# Mutating a minibinder against a HicB family antitoxin

A tryptophan on one of the target's helices marked the binding site, amid small and nonpolar residues bordered by acidic ones. The target was a HicB family antitoxin from a toxin-antitoxin system of the Terrabacteria group.

Target sequence: MTEKNLDYYLTLPYPIRVYPEPDGSGYTAEVVDLPGCITCADTMPELWDMIEDAKHGWLELALADGNSIPEPSSPSVNEELSGKLTVRVPRSLHRKLIEQAQREGVSLNQFINASLAETIGLKRAA

Starting minibinder, 77 residues: NAGSPELTLREFQRLLRDVGIDPGDAPEFAEKAYRRLKRVRRRRAALGFPPDDPRFARFARPMLRRQYRKYERRRAQ

Predicted structure:
């Protein structure tokens, strides 16, 4: 039985999100898939060392506690955000979308994009 | 005066004691580590982690231990 130990997780390609400080004093980094795994440094080379230490500490703690450890998203098939989305919709909804786009004098794509943007905004506003 | 996400010196000294680091033996390390952990504490708060989250100390201790071992190795050379 293969055991996932500290060395296993340390080899995984966890993405790092970096935030430059607004005043130019340095950088903060977080390991996106490891909640609370955050550090900072004055320079980028130092930041790389610091985030590696933070990842070590986070993983050691999680293993010691027996916690589930998230693995990074699969790197082999992830598309960047391209703006292309494919969904399957019922025929009746598809017809209504076409009809409403025609009524408003816009393309189907324009109508769908506007509708999704409104829905996301309305849910946040609610 | 609202509660602060700021890591206090007393809390930091507790963390050092927990991992066996004497700040008197390594004052430069301690000063830099304190400044760094204060910033980390504030950033965690900005990302939605409560400033009194008990997991902060549990996360910070192994990180400090690793950083101090690196510091000691450099100093001993």
């Amino acid at each position: 039985m293969t055991e996932k130990n500290l060395d296993y997780y340390l080899t995984l390609p966890y993405p790092i999100r970096v935030y430059p400080e607004p005043d130019g004093s340095g950088y903060t980094a977080e390991v996106v898939d490891l909640p609370g795994c955050i550090t900072c440094a004055d320079t980028m080379p130092e930041l790389w060392d610091m985030i590696e230490d933070a990842k070590h500490g986070w993983l050691e703690l999680a293993l010691a506690d027996g916690n589930s450890i998230p693995e990074p998203s699969s790197p082999s098939v992830n598309e960047e955000l391209s703006g292309k989305l494919t969904v399957r919709v019922p025929r009746s909804l598809h017809r209504k979308l076409i009809e409403q786009a025609q009524r408003e004098g816009v393309s189907l794509n324009q109508f769908i994009n506007a509708s999704l943007a409104e829905t996301i905004g309305l849910k946040r506003a609610a | 005066n609202a509660g602060s996400p700021e890591l206090t010196l007393r809390e930091f000294q507790r963390l050092l004691r927990d991992v066996g680091i004497d700040p008197g033996d390594a004052p430069e390390f301690a000063e830099k580590a304190y400044r760094r952990l204060k910033r980390v504490r504030r950033r965690r708060a900005a990302l939605g982690f409560p400033p009194d989250d008990p997991r902060f100390a549990r996360f910070a201790r192994p990180m400090l231990r690793r950083q101090y071992r690196k510091y000691e190795r450099r100093r001993a050379q």

All structures were predicted, and each outcome came from comparing computed interfaces rather than from measurement.

In the starting design, the first baseline, binder helix 3 lay along the target helix bearing that tryptophan, Trp58. Binder helix 2 crossed the target strand from Ile38 to Cys40.

## Candidate 1: tyrosine in place of Val40

The model indicated that tyrosine in place of Val40 weakened the interface. This helix 2 valine had rested on target Ile38 and Thr39, whereas the variant could not be placed reliably. The ring may have been too bulky, and valine stayed.

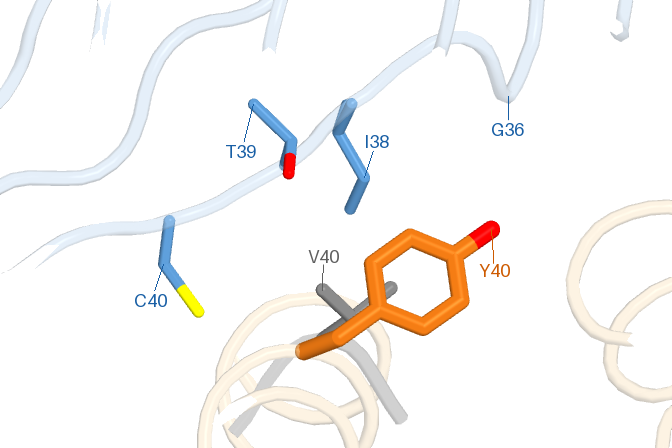
Tyrosine (orange) in place of Val40 (gray), with target Gly36, Ile38, Thr39 and Cys40 in blue. The close-ups each come from a single predicted structure, whose polar contacts are dashed; only those that persist from model to model count as bonds in the text.

## Candidate 2: lysine in place of Arg58

Introducing lysine in place of Arg58 left predicted affinity about the same. In helix 3, lysine still touched target Leu61 but lost the salt bridge to Asp65, suggesting that the bridge added little. The baseline stood.

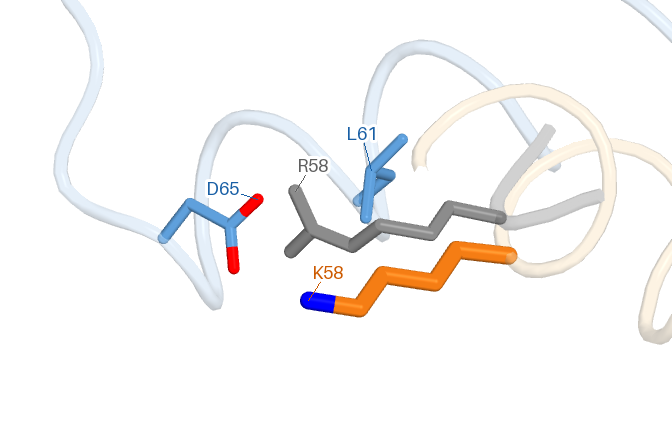
Lysine in place of Arg58, with target Leu61 and Asp65.

## Candidate 3: methionine in place of Arg39

The modelled interaction was essentially unaffected by methionine in place of Arg39. This helix 2 position stayed against target Cys40 and gave up its salt bridge to Asp42, while binder Gln67 gained a hydrogen bond to target Asp53. The mutation was not kept.

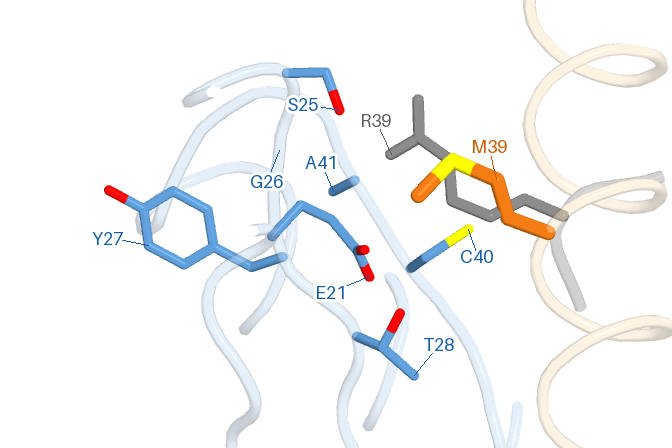
Methionine in place of Arg39, near target Glu21, Thr28 and Cys40.

## Candidate 4: tryptophan in place of Phe59

In this binder, tryptophan in place of Phe59 had no clear effect on predicted binding. From helix 3, both rings reached target Ala54 and Trp58. Tryptophan traded target Cys37 for Ile38 and Gly57 and hydrogen-bonded to the Ala54 backbone. These contacts brought no net advantage, so the baseline stood.

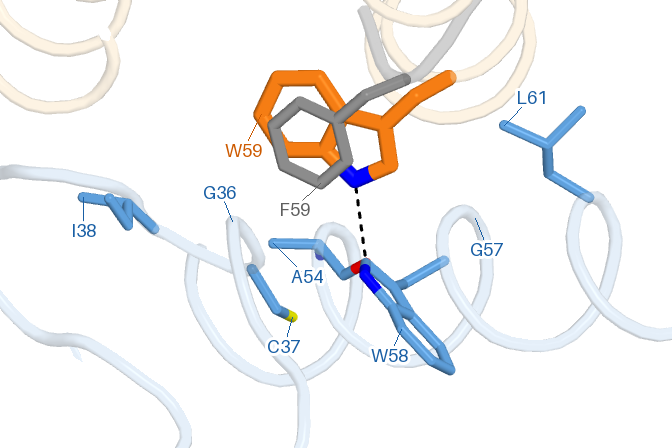
Tryptophan in place of Phe59, near target Cys37, Ile38, Ala54, Gly57 and Trp58.

## Candidate 5: glutamate in place of Arg58

According to the model, glutamate in place of Arg58 left the interface about as strong. Contact with target Leu61 survived, but a negative charge now sat beside Asp65, the former salt bridge partner. Charge seemed to matter little here, and arginine remained.

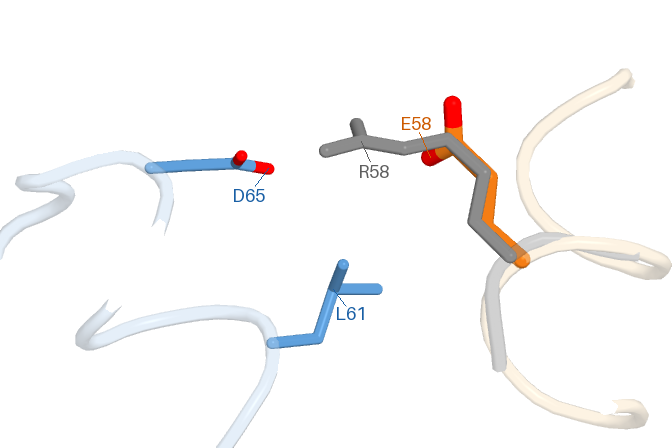
Glutamate in place of Arg58, with target Leu61 and Asp65.

## Candidate 6: glutamate in place of Phe49

Introducing glutamate in place of Phe49 roughly preserved computed affinity. The phenylalanine, in a binder loop, had covered target Pro35 and Gly36. Glutamate found no lasting partner, but binder Arg44 settled against target Gly36, perhaps compensating. The baseline was unchanged.

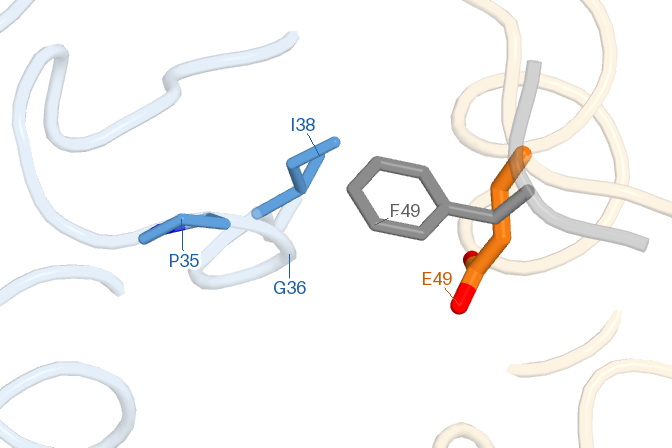
Glutamate in place of Phe49, with target Pro35, Gly36 and Ile38.

## Candidate 7: leucine in place of Arg39

The predicted interaction suffered with leucine in place of Arg39. Arginine had contacted target Cys40 and Asp42, while the variant's position was uncertain. Since methionine had shed the charge harmlessly, leucine's shorter, branched shape was the likelier problem. Arginine was retained.

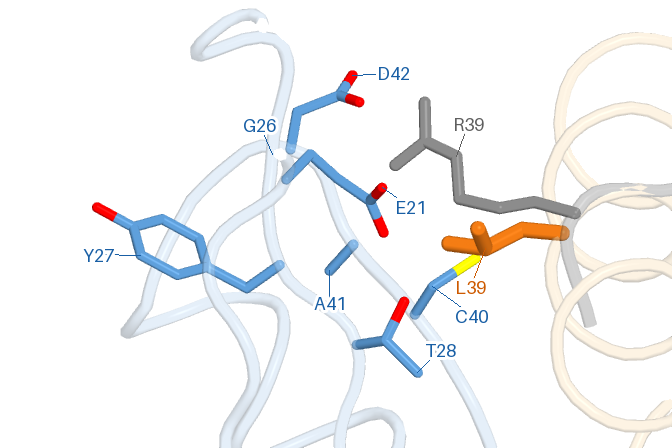
Leucine in place of Arg39, laid onto the earlier design's pose, near target Glu21, Cys40 and Asp42.

## Candidate 8: isoleucine in place of Met63

When introduced into helix 3, isoleucine in place of Met63 improved predicted binding. Both side chains lay against target Asp53 and Ala54. Binder Gln67 gained a hydrogen bond to target Asp53, but that had also appeared without benefit in candidate 3, so the contacts did not explain the gain. This became the baseline.

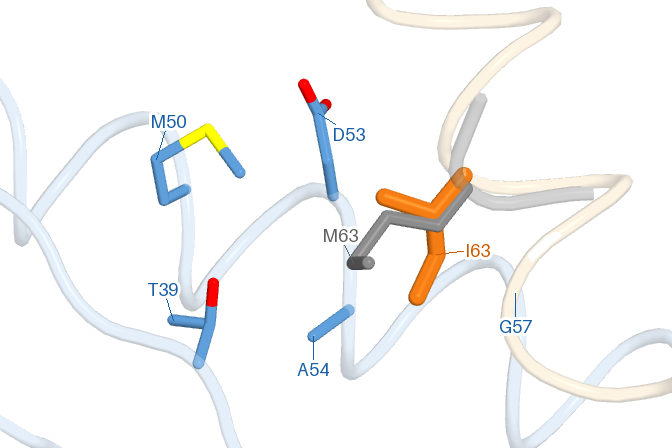
Isoleucine in place of Met63, near target Met50, Asp53 and Ala54.

## Candidate 9: methionine in place of Arg66

The model found the interface about equally strong with methionine in place of Arg66. This helix 3 arginine had formed a salt bridge with target Asp53 and a hydrogen bond with His56. Methionine lost both but lay against both residues, its long nonpolar chain possibly making up the difference. It was not carried forward.

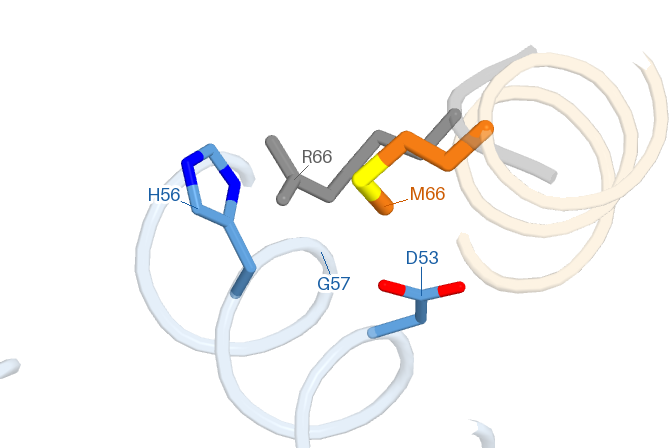
Methionine in place of Arg66, with target Asp53, His56 and Gly57.

## Candidate 10: leucine in place of Arg43

Introducing leucine in place of Arg43, in helix 2, raised predicted affinity. Leucine kept contact with target Ile38 but lost Thr28 and the salt bridge to Glu21. Binder Arg44 also reached Ile38, while binder Phe59 drew away from target Cys37 and Trp58, and binder Gln67 lost its hydrogen bond. Better nonpolar cover for Ile38 may have outweighed those losses. Leucine joined the baseline.

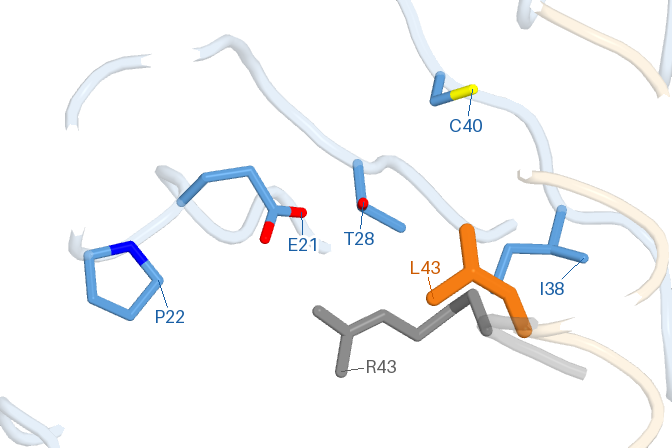
Leucine in place of Arg43, near target Glu21, Thr28 and Ile38.

## Candidate 11: methionine in place of Arg44

The computed interaction suffered badly with methionine in place of Arg44. From helix 2, arginine had touched target Ile38 and hydrogen-bonded to the Gly36 backbone. The variant gave no dependable arrangement, plausibly because methionine's side chain cannot donate that bond. Arginine stayed.

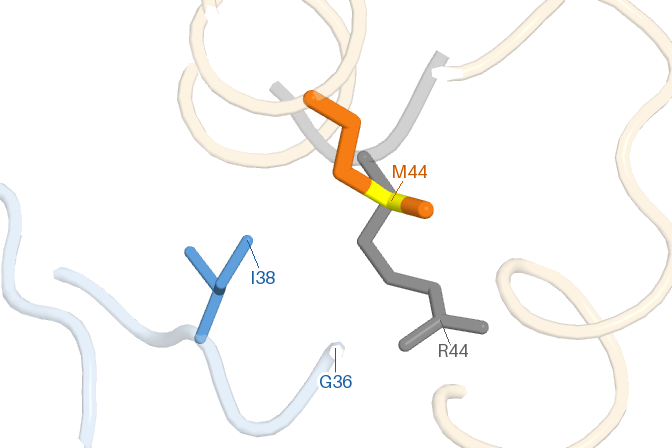
Methionine in place of Arg44, with target Gly36 and Ile38.

## Candidate 12: alanine in place of Leu43

In this binder, alanine in place of Leu43 impaired predicted binding. Leucine had pressed against target Ile38, whereas alanine only grazed Thr28, Ile38 and Cys40. A methyl group was apparently too small, despite new contacts from binder Arg39, Val40 and Leu47. Leucine was retained.

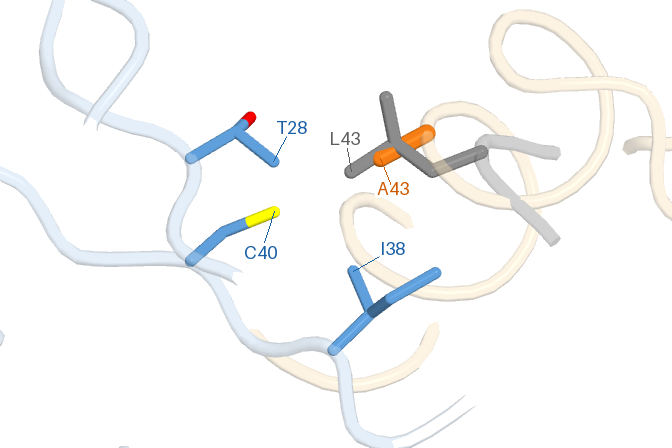
Alanine in place of Leu43, with target Thr28, Ile38 and Cys40.

## Candidate 13: leucine in place of Phe49, asparagine in place of Arg66

The model indicated that leucine in place of Phe49, with asparagine in place of Arg66, greatly weakened the interface. Leucine lost target Pro35 and scarcely reached Gly36. Asparagine merely brushed target Asp53 and His56, without arginine's bonds. Neither mutation was tested alone, though the earlier tolerance at binder position 49 cast more suspicion on 66. Both were dropped.

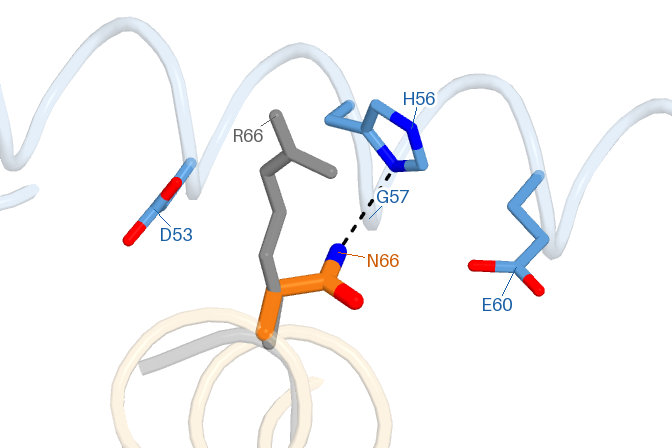
Asparagine in place of Arg66, with target Asp53, His56, Gly57 and Glu60.

## Candidate 14: alanine in place of Leu47, isoleucine in place of Pro62

Introducing alanine in place of Leu47 and isoleucine in place of Pro62 raised expected affinity. Position 47, in helix 2, hardly met the target before or after. In helix 3, proline had touched only target Gly57, while isoleucine added Glu60 and Leu61. Binder Phe59 gained contact with target Ala54, Gly57 and Trp58, although binder Arg44 and Gln67 slipped off target Ile38 and Asp53, respectively.

Wider packing or a more regular helix without proline could have helped, but the two mutations' effects were not separated. Both entered the baseline.

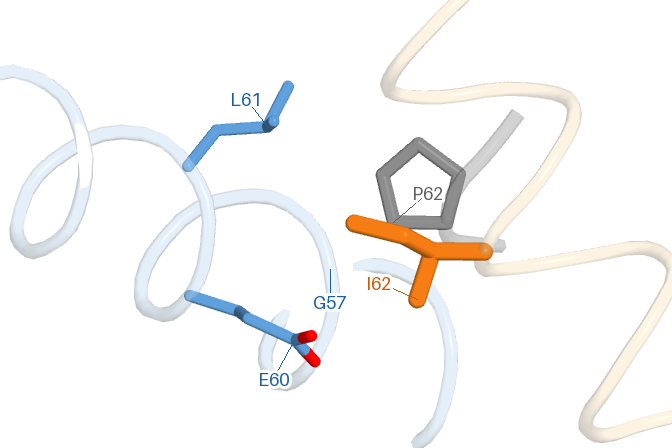
Isoleucine in place of Pro62, with target Gly57, Glu60 and Leu61.

## Candidate 15: glutamine in place of Arg66

The modelled interaction suffered severely with glutamine in place of Arg66. Glutamine still touched target Asp53 and hydrogen-bonded to His56, but lost the salt bridge and the packing against His56. Methionine had been tolerated on an earlier baseline, so lost packing may have mattered more than charge alone. Arginine remained.

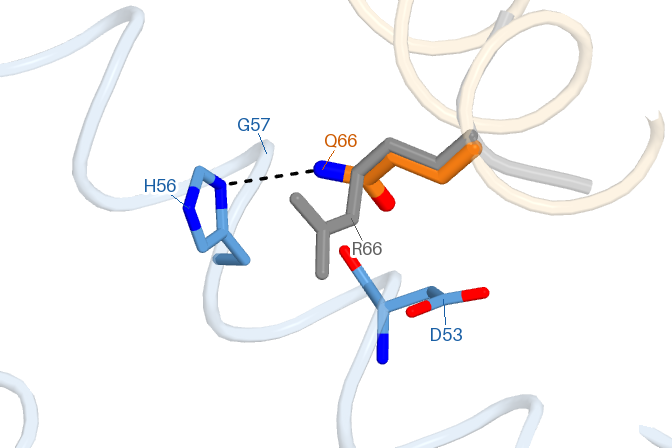
Glutamine in place of Arg66, with target Asp53, His56 and Gly57.

## Candidate 16: tryptophan in place of Phe59

When introduced into this baseline, tryptophan in place of Phe59 improved predicted binding. It kept target Ala54, Gly57 and Trp58, added Cys37, and hydrogen-bonded to the Ala54 backbone, as phenylalanine's ring cannot. That bond had also formed in candidate 4 without benefit, so intervening mutations, perhaps the nearby isoleucines, may have seated the larger ring better. Tryptophan was kept.

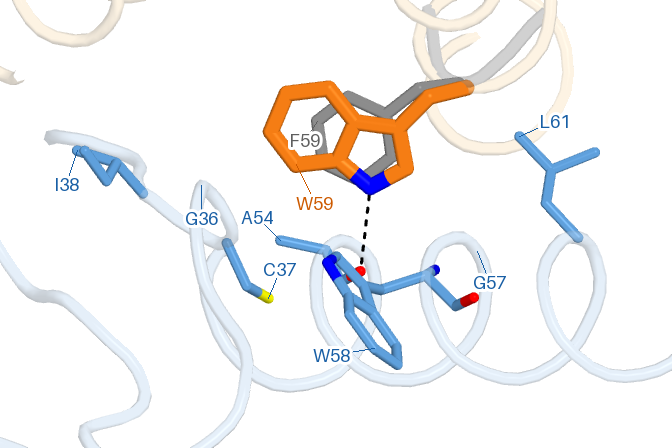
Tryptophan in place of Phe59, near target Cys37, Ala54, Gly57 and Trp58.

## The final design

Candidate 16 was the best overall, with a confidently predicted interface that ranked far above the starting one. It carried Leu43, Ala47, Trp59, Ile62 and Ile63.

Final sequence: NAGSPELTLREFQRLLRDVGIDPGDAPEFAEKAYRRLKRVRRLRAAAGFPPDDPRFARWARIILRRQYRKYERRRAQ

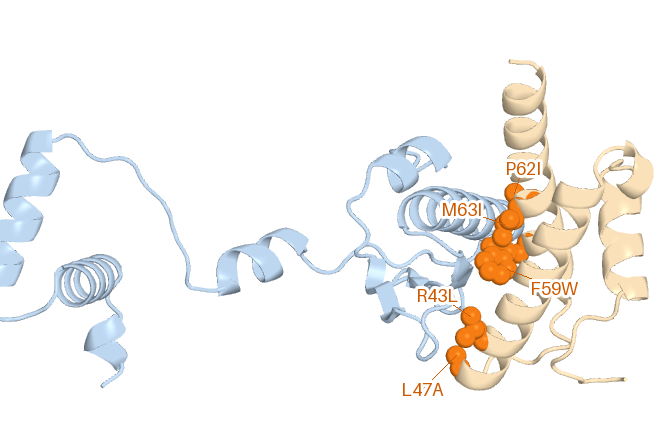
The final complex, with the target pale blue, the binder pale orange and side chains that differ from the start as orange spheres.

## What this target wanted from a binder

The predictions favored a nonpolar center. On binder helix 3, that meant isoleucine at 63, isoleucine at 62 (tested only with alanine at 47) and, in their company, tryptophan at 59, together covering the target helix from Ala54 to Leu61. On helix 2, they favored compact valine at 40 and leucine at 43 against the target strand.

Around that center, they favored binder Arg44 bonding to the target Gly36 backbone, and long side chains, arginine or methionine, at 39 and 66. Binder Lys32 and Arg36 paired with target Glu46, and binder Lys70 with target Asp49 and Asp53, though none was varied. Binder positions 49 and 58 tolerated even glutamate.

The binder changes to avoid, by these predictions, were tyrosine at 40, leucine at 39, alanine at 43 and especially methionine at 44 or a shorter polar side chain at 66.